# Side-chain requirements for a minibinder against a DUF493 protein

An exposed β-strand edge offers backbone hydrogen bonds, but a partner must also accommodate the greasy and charged side chains around it. The DUF493 domain-containing protein of Ceratopteris richardii poses this problem where a strand lies beside a helix bearing both aliphatic residues and glutamates.

The target sequence is: MANGVDRSVEIIEGPEPGYFEVHVRCPKRPTVVELVIIAVERMSSRLYSLNLSMEPSISLSVVAKKAEGRTSEDLAILHDMLKALIDVP

The starting minibinder, of 72 residues, is: SYTYQFILDEDANLEVLREVLREIVENPPPPGSEIEVEDDGRIYRFRFGADGSYEESPSRDNPFDIRVIEND

This is the structural model for those sequences.
């Protein structure tokens, strides 16, 4: 583990009700961005924007709104799922 | 290096979005290039211009706008 900061997930709620941001950084892999977006979509009624960069590694930011009935507990589950997804070598 | 910014309206086709993202990750397009994706028989073409410029589709078939921003 030469670089200790190349795999991270952060989810930030608000400030407007229902809005959240997902920030993922990880090594470049063919399907990782697609899988992250699928997971975020499952928690969301809408995606508003995303920013993707790939140098030196994947950095993805997504702005979304929670689907009806989703809670902060669901976002904690999303965080753990995304962390598991990006920890694959 | 580049940042690809996507602005999604309510009607954005998320299947096309995921295909575009996969293509960008696999074959990062330089400024001035374009990619094509096909979804449900329809062709979507995205041009990646320097300074975030876009080429407008003649028929407005693009499901979302993409901007390319050069990182320092």
């Amino acid at each position: 583990m030469a670089n200790g900061v190349d795999r991270s997930v952060e989810i930030i709620e608000g400030p407007e009700p229902g809005y959240f941001e997902v920030h993922v950084r990880c090594p470049k892999r063919p399907t990782v961005v697609e899988l992250v977006i699928i997971a975020v979509e499952r928690m969301s009624s809408r995606l508003y924007s995303l920013n993707l960069s790939m140098e030196p590694s994947i950095s993805l930011s997504v702005v979304a709104k929670k689907a009806e009935g989703r809670t902060s507990e669901d976002l904690a589950i999303l965080h753990d799922m995304l962390k598991a997804l990006i920890d694959v070598p | 290096s580049y940042t690809y910014q996507f602005i999604l309206d309510e009607d954005a086709n998320l299947e096309v979005l995921r295909e575009v993202l996969r293509e960008i990750v696999e074959n990062p397009p330089p400024p001035g290039s374009e990619i094509e994706v096909e979804d449900d028989g329809r062709i979507y073409r995205f041009r990646f211009g320097a300074d975030g410029s876009y080429e407008e589709s003649p028929s407005r078939d693009n499901p979302f706008d993409i901007r390319v921003i050069e990182n320092d």

All structures and binding effects described here are predicted by computation rather than measured. Initially, binder Tyr4, Phe6 and Leu8 pair through their backbones with target Leu52, Leu50 and Tyr48, while a binder helix lies against the target helix. This is the first working design, and mutations are carried forward only when a candidate improves on the current one.

1. Mutating glutamine 5 to methionine, leucine 8 to alanine, glutamate 10 to asparagine and glutamate 26 to isoleucine sharply lowers predicted affinity. Ala8 keeps its backbone pairing but loses packing against target Leu47 and Tyr48, and Met5 forfeits a hydrogen bond to target Asn51. New contacts from Asn10 to target Arg46 and Ile26 to target Pro30 apparently cannot compensate.

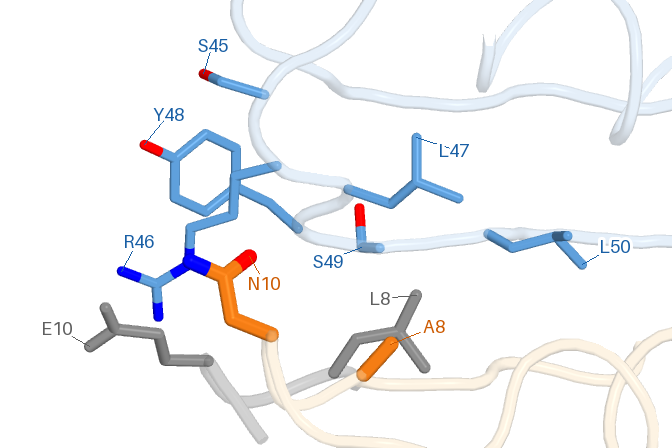
Leucine 8 to alanine and glutamate 10 to asparagine are shown near target Arg46, Leu47 and Tyr48, with old side chains gray, new ones orange and target residues blue. In every panel, a dashed line is a polar contact in that particular model; the text goes by what most predictions agree on, which may be fewer bonds.

2. The candidate combining threonine 3 to leucine, phenylalanine 6 to asparagine, aspartate 9 to glutamate and glutamate 10 to threonine greatly underperforms in silico. No reliable binding geometry emerges. Replacing the ring that covers target Leu50 with a small amide is a plausible, though unisolated, cause.

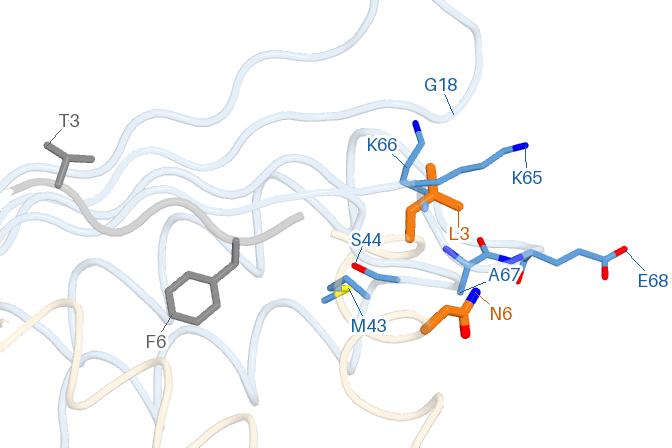
Threonine 3 to leucine and phenylalanine 6 to asparagine are superimposed on the earlier pose, with target Met43, Ser44 and Lys65 to Glu68 drawn.

3. With isoleucine 7 to leucine, aspartate 9 to arginine, arginine 18 to threonine and arginine 60 to aspartate, predicted affinity rises. Thr18 gives up the salt bridge to target Glu41 and most of its helix packing, while binder Leu8 gains contact with target Ser49, and binder Arg22 with target Glu34. The other mutated positions contact the target little, so the gain lacks a clear explanation. This becomes the working design.

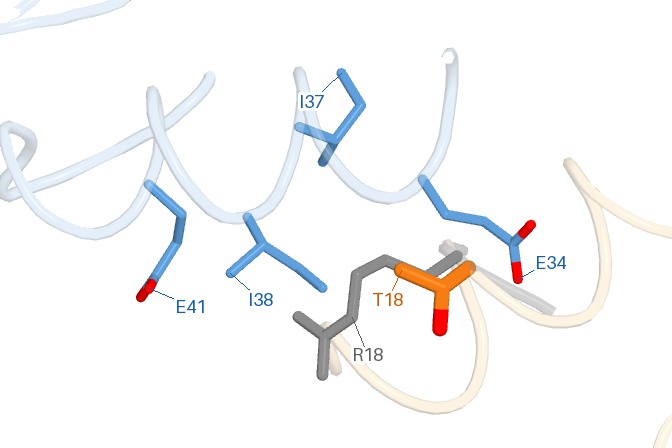
Arginine 18 to threonine is shown opposite target Glu34, Ile37, Ile38 and Glu41.

4. Changing tyrosine 2 to leucine, leucine 8 to histidine and leucine 21 to glutamate is expected to reduce affinity severely. The binder can no longer be placed with confidence. Leu8 ordinarily rests on target Leu47 to Ser49, and Leu21 on target Val33 and Leu50, so burying polar replacements is probably costly.

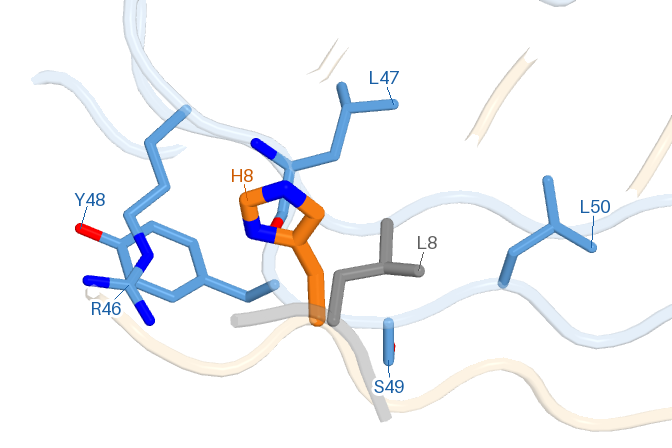
Leucine 8 to histidine appears beside target Arg46 to Leu50.

5. Leucine 7 to arginine, leucine 14 to tyrosine and isoleucine 24 to alanine leave predicted affinity essentially unchanged. Tyr14 adds packing against target Leu47 and a hydrogen bond to its backbone, whereas Ala24 largely withdraws from target Met54. These effects may cancel, or each may be small.

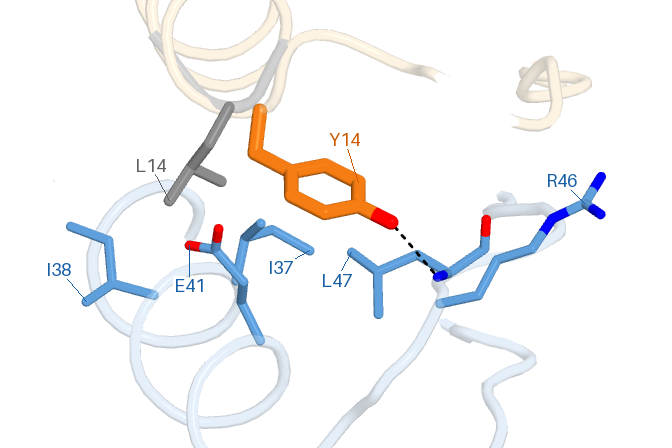
Leucine 14 to tyrosine is shown near target Glu41 and Leu47.

6. After mutation of glutamine 5 to phenylalanine, leucine 7 to phenylalanine and arginine 9 to lysine, the candidate roughly matches the working design in silico. Phe5 lies against target Asn51 as glutamine does, and Phe7 still only grazes target Tyr48. This face of the binder strand seems to offer larger rings little to cover.

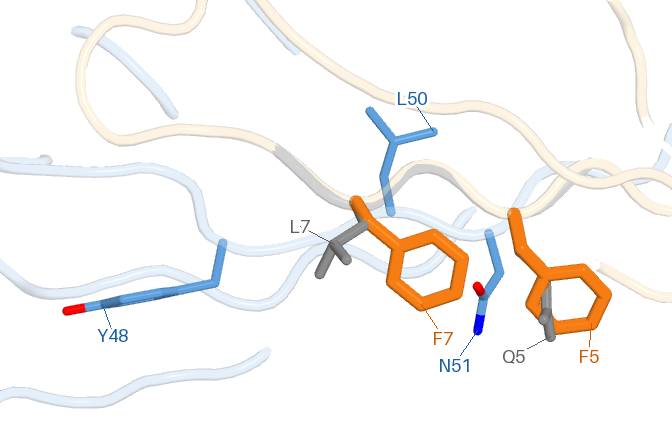
Glutamine 5 to phenylalanine and leucine 7 to phenylalanine appear with target Tyr48, Leu50 and Asn51.

7. When phenylalanine 6 changes to histidine, arginine 22 to serine and valine 25 to phenylalanine, predicted affinity falls steeply. No dependable complex is obtained. Possible causes include a more polar ring over target Leu50, loss of the Arg22 salt bridge to target Glu34, and crowding near target Met54.

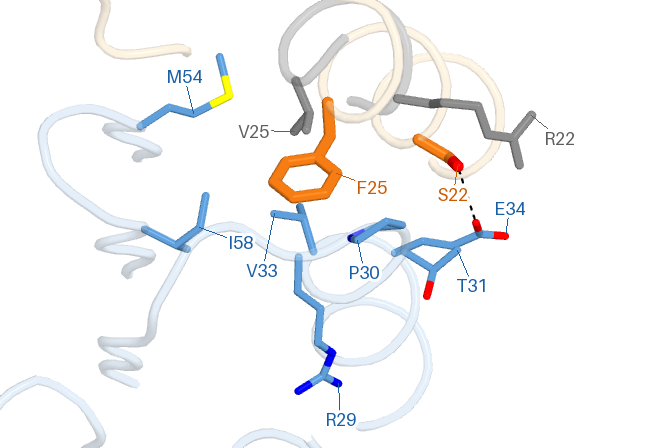
Valine 25 to phenylalanine and arginine 22 to serine are drawn with target Pro30, Val33, Glu34 and Met54.

8. Threonine 3 to serine, glutamate 10 to arginine and leucine 14 to isoleucine are together about neutral in silico. Ile14 preserves packing against target Glu41. Arg10 loosens contact with target Arg46, but the backbone of binder Arg9 gains a hydrogen bond to that residue, perhaps offsetting the loss.

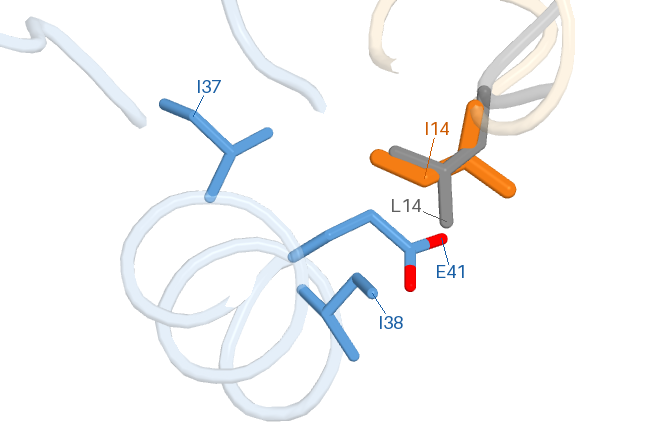
Leucine 14 to isoleucine is shown beside target Ile37, Ile38 and Glu41.

9. The candidate carrying leucine 8 to alanine, glutamate 10 to methionine and leucine 17 to lysine underperforms heavily in silico. Ala8 again retains backbone pairing while shedding its packing, although Met10 reaches target Leu47. Lys17 forms a salt bridge with target Glu41 but introduces charge beside a hydrophobic patch. The recurrence implicates Ala8 without isolating it.

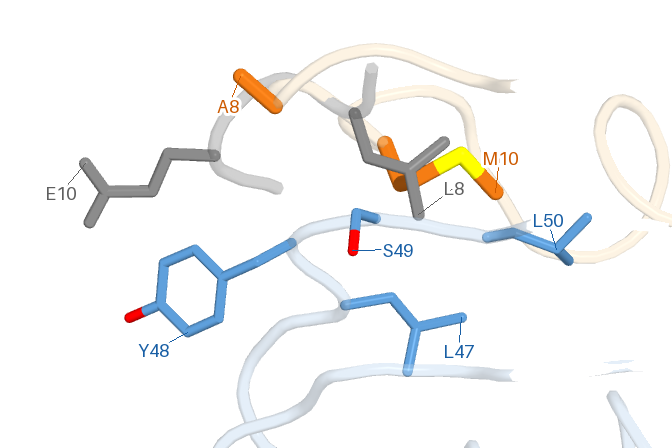
Leucine 8 to alanine and glutamate 10 to methionine appear near target Leu47 to Leu50, with the old binder superimposed on the new pose.

10. Mutating tyrosine 4 to phenylalanine, arginine 9 to methionine and leucine 21 to asparagine is expected to reduce affinity. Phe4 stays paired with target Leu52 but loses packing against target Met54. Asn21 exchanges target Leu50 for Leu52 and remains against target Val33, surroundings that probably repay little of the cost of dehydrating an amide.

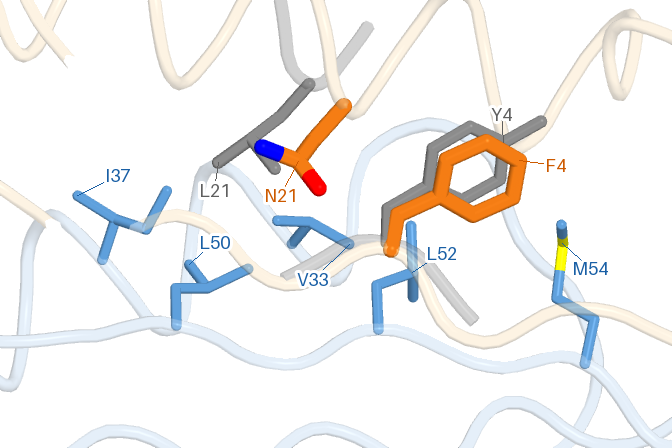
Leucine 21 to asparagine and tyrosine 4 to phenylalanine are shown among target Val33, Leu50, Leu52 and Met54.

11. With glutamine 5 to glutamate, arginine 9 to glutamate, glutamate 10 to proline and phenylalanine 46 to leucine, predicted affinity holds about steady. Glu5 and Pro10 maintain packing against target Asn51 and Arg46, respectively. Binder position 9 remains peripheral and position 46 makes no lasting target contact, consistent with little net effect.

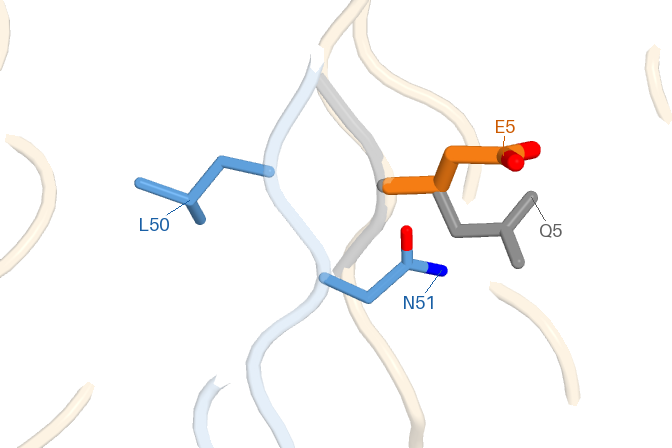
Glutamine 5 to glutamate appears beside target Leu50 and Asn51.

12. Tyrosine 4 to isoleucine, threonine 18 to leucine, valine 25 to isoleucine and asparagine 71 to leucine produce a large fall in predicted affinity. Leu18 and Ile25 broaden their packing, but Ile4 loses target Met54, and binder Leu21 disengages from target Val33 and Leu50. Added bulk on the helix may displace more valuable central contacts.

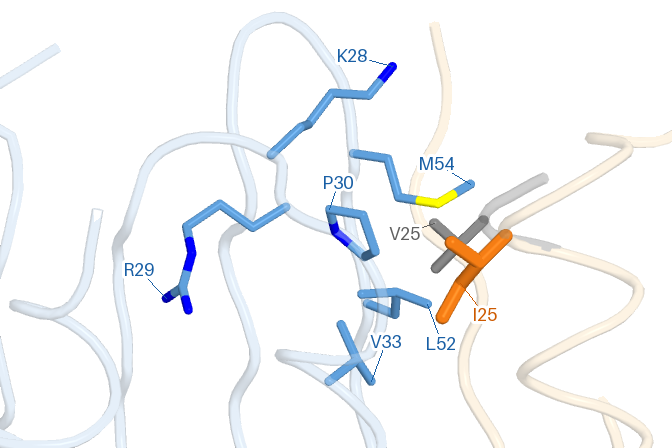
Valine 25 to isoleucine is drawn with target Val33, Leu52 and Met54.

13. Combining phenylalanine 6 to tyrosine, glutamate 10 to arginine and leucine 17 to isoleucine gives a candidate that underperforms in silico. Tyr6 retains the contacts with target Leu50, Ile17 recedes from target Ile37 and Leu47, and Arg10 approaches the like-charged target Arg46. Because candidate 8 tolerates Arg10, repulsion alone is an incomplete explanation, and the added hydroxyl or altered branching may contribute.

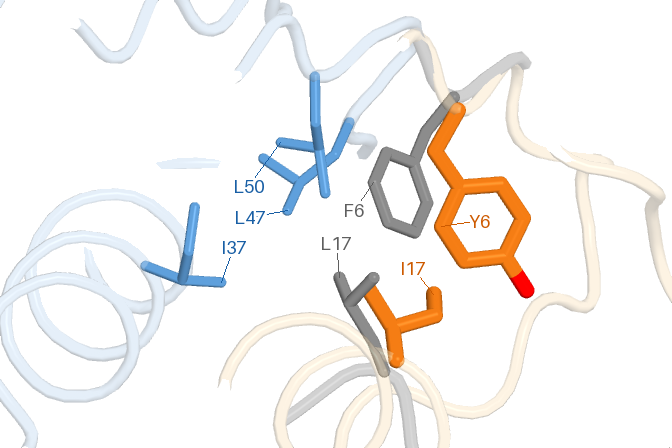
Phenylalanine 6 to tyrosine and leucine 17 to isoleucine appear with target Ile37, Leu47 and Leu50.

14. Changing threonine 18 to arginine, glutamate 19 to lysine and valine 68 to alanine is expected to enhance affinity. Where threonine only brushes the target helix, the longer, cationic Arg18 packs against target Ile38 and restores the salt bridge to target Glu41. Lys19 and Ala68 make no persistent target contact, though indirect effects remain possible. All three mutations enter the working design.

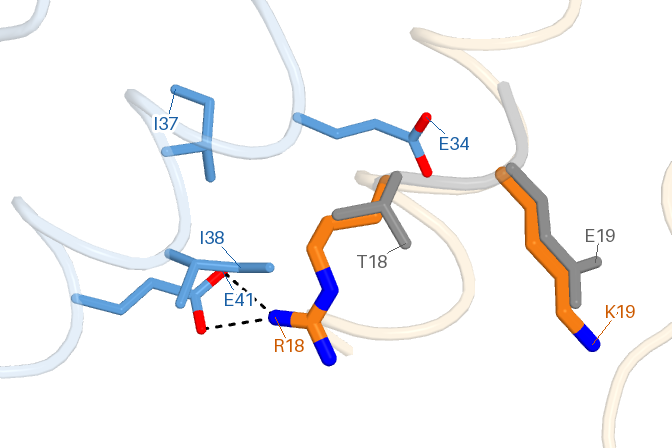
Threonine 18 to arginine and glutamate 19 to lysine are shown with target Glu34, Ile37, Ile38 and Glu41.

15. On mutation of arginine 9 to glutamate, glutamate 10 to proline and serine 33 to glycine, predicted affinity falls. Contacts at these positions scarcely change, although binder Arg22 loses packing against target Glu34. Candidate 11 tolerates both that loss and the first two mutations, so the contacts leave this result unexplained. Glycine might destabilize the binder's second strand.

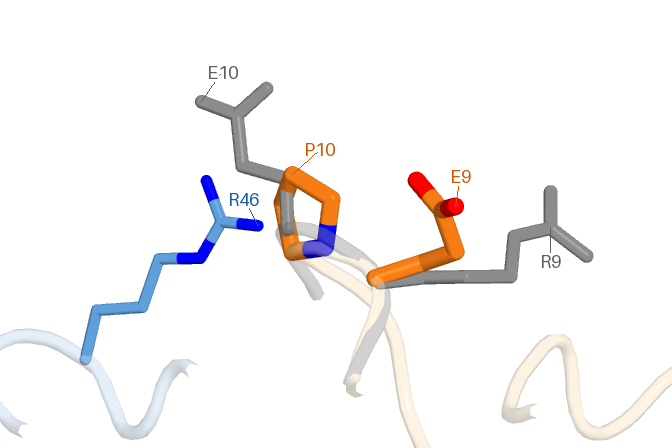
Glutamate 10 to proline and arginine 9 to glutamate appear near target Arg46.

16. The candidate with threonine 3 to serine, tyrosine 4 to glutamate and leucine 21 to methionine underperforms by a wide margin in silico. Glu4 loses packing against target Met54, and Met21 against target Leu50. New hydrogen bonds from Ser3 to target Ser53 and from binder Tyr2 to target Met54 seem insufficient to replace that hydrophobic contact.

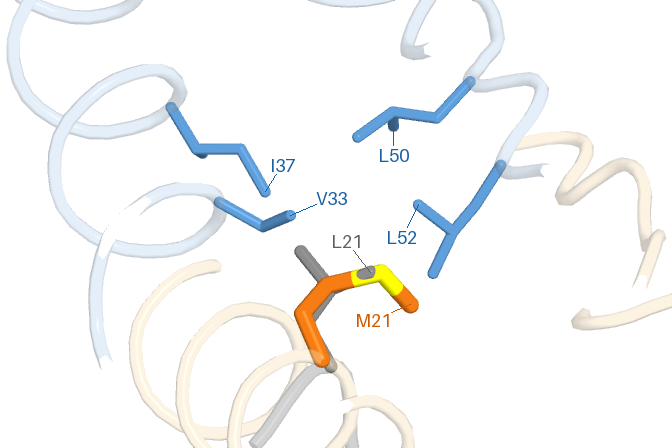
Leucine 21 to methionine is shown among target Val33, Ile37, Leu50 and Leu52.

The best design overall is candidate 14: SYTYQFLLREDANLEVLRKVLREIVENPPPPGSEIEVEDDGRIYRFRFGADGSYEESPSDDNPFDIRAIEND

It greatly outperforms the starting design in silico, with a confidently modelled interface. Its net mutations are isoleucine 7 to leucine, aspartate 9 to arginine, glutamate 19 to lysine, arginine 60 to aspartate and valine 68 to alanine. None makes substantial target contact, and Arg18 is simply restored, so the predicted gain may be indirect.

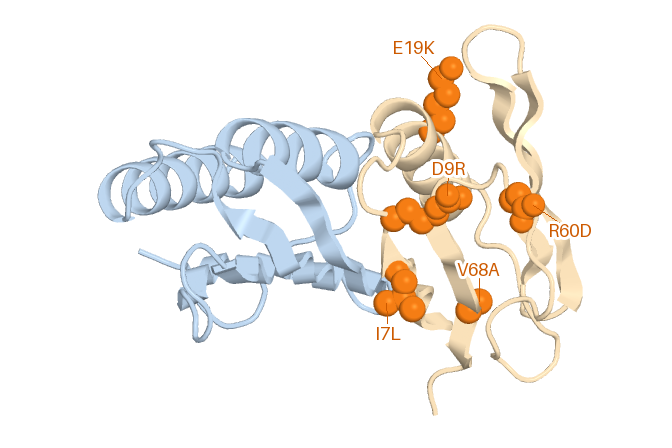
The final complex shows the target in pale blue and the binder in pale orange, with side chains that differ from the start as orange spheres.

The predictions favor a binder that combines strand pairing with closely fitted hydrophobic side chains. On the binder strand, these are Tyr4 against target Met54, Phe6 against target Leu50, and Leu8 against target Leu47, Tyr48 and Leu50. On the binder helix, aliphatic Leu17, Leu21 and Val25 together cover target Val33, Ile37, Leu50 and Met54. At the margin, binder Arg18 and Arg22 complement target Glu41 and Glu34, although the Arg18 bridge appears dispensable. Binder positions 5, 7, 9 and 14 accept varied side chains.

Because every candidate carries several mutations, these preferences remain inferences. The predictions weigh against replacing binder Tyr4, shrinking Leu8, introducing polarity at positions 6, 8, 17 or 21, and enlarging Val25, even when the change brings new contacts elsewhere.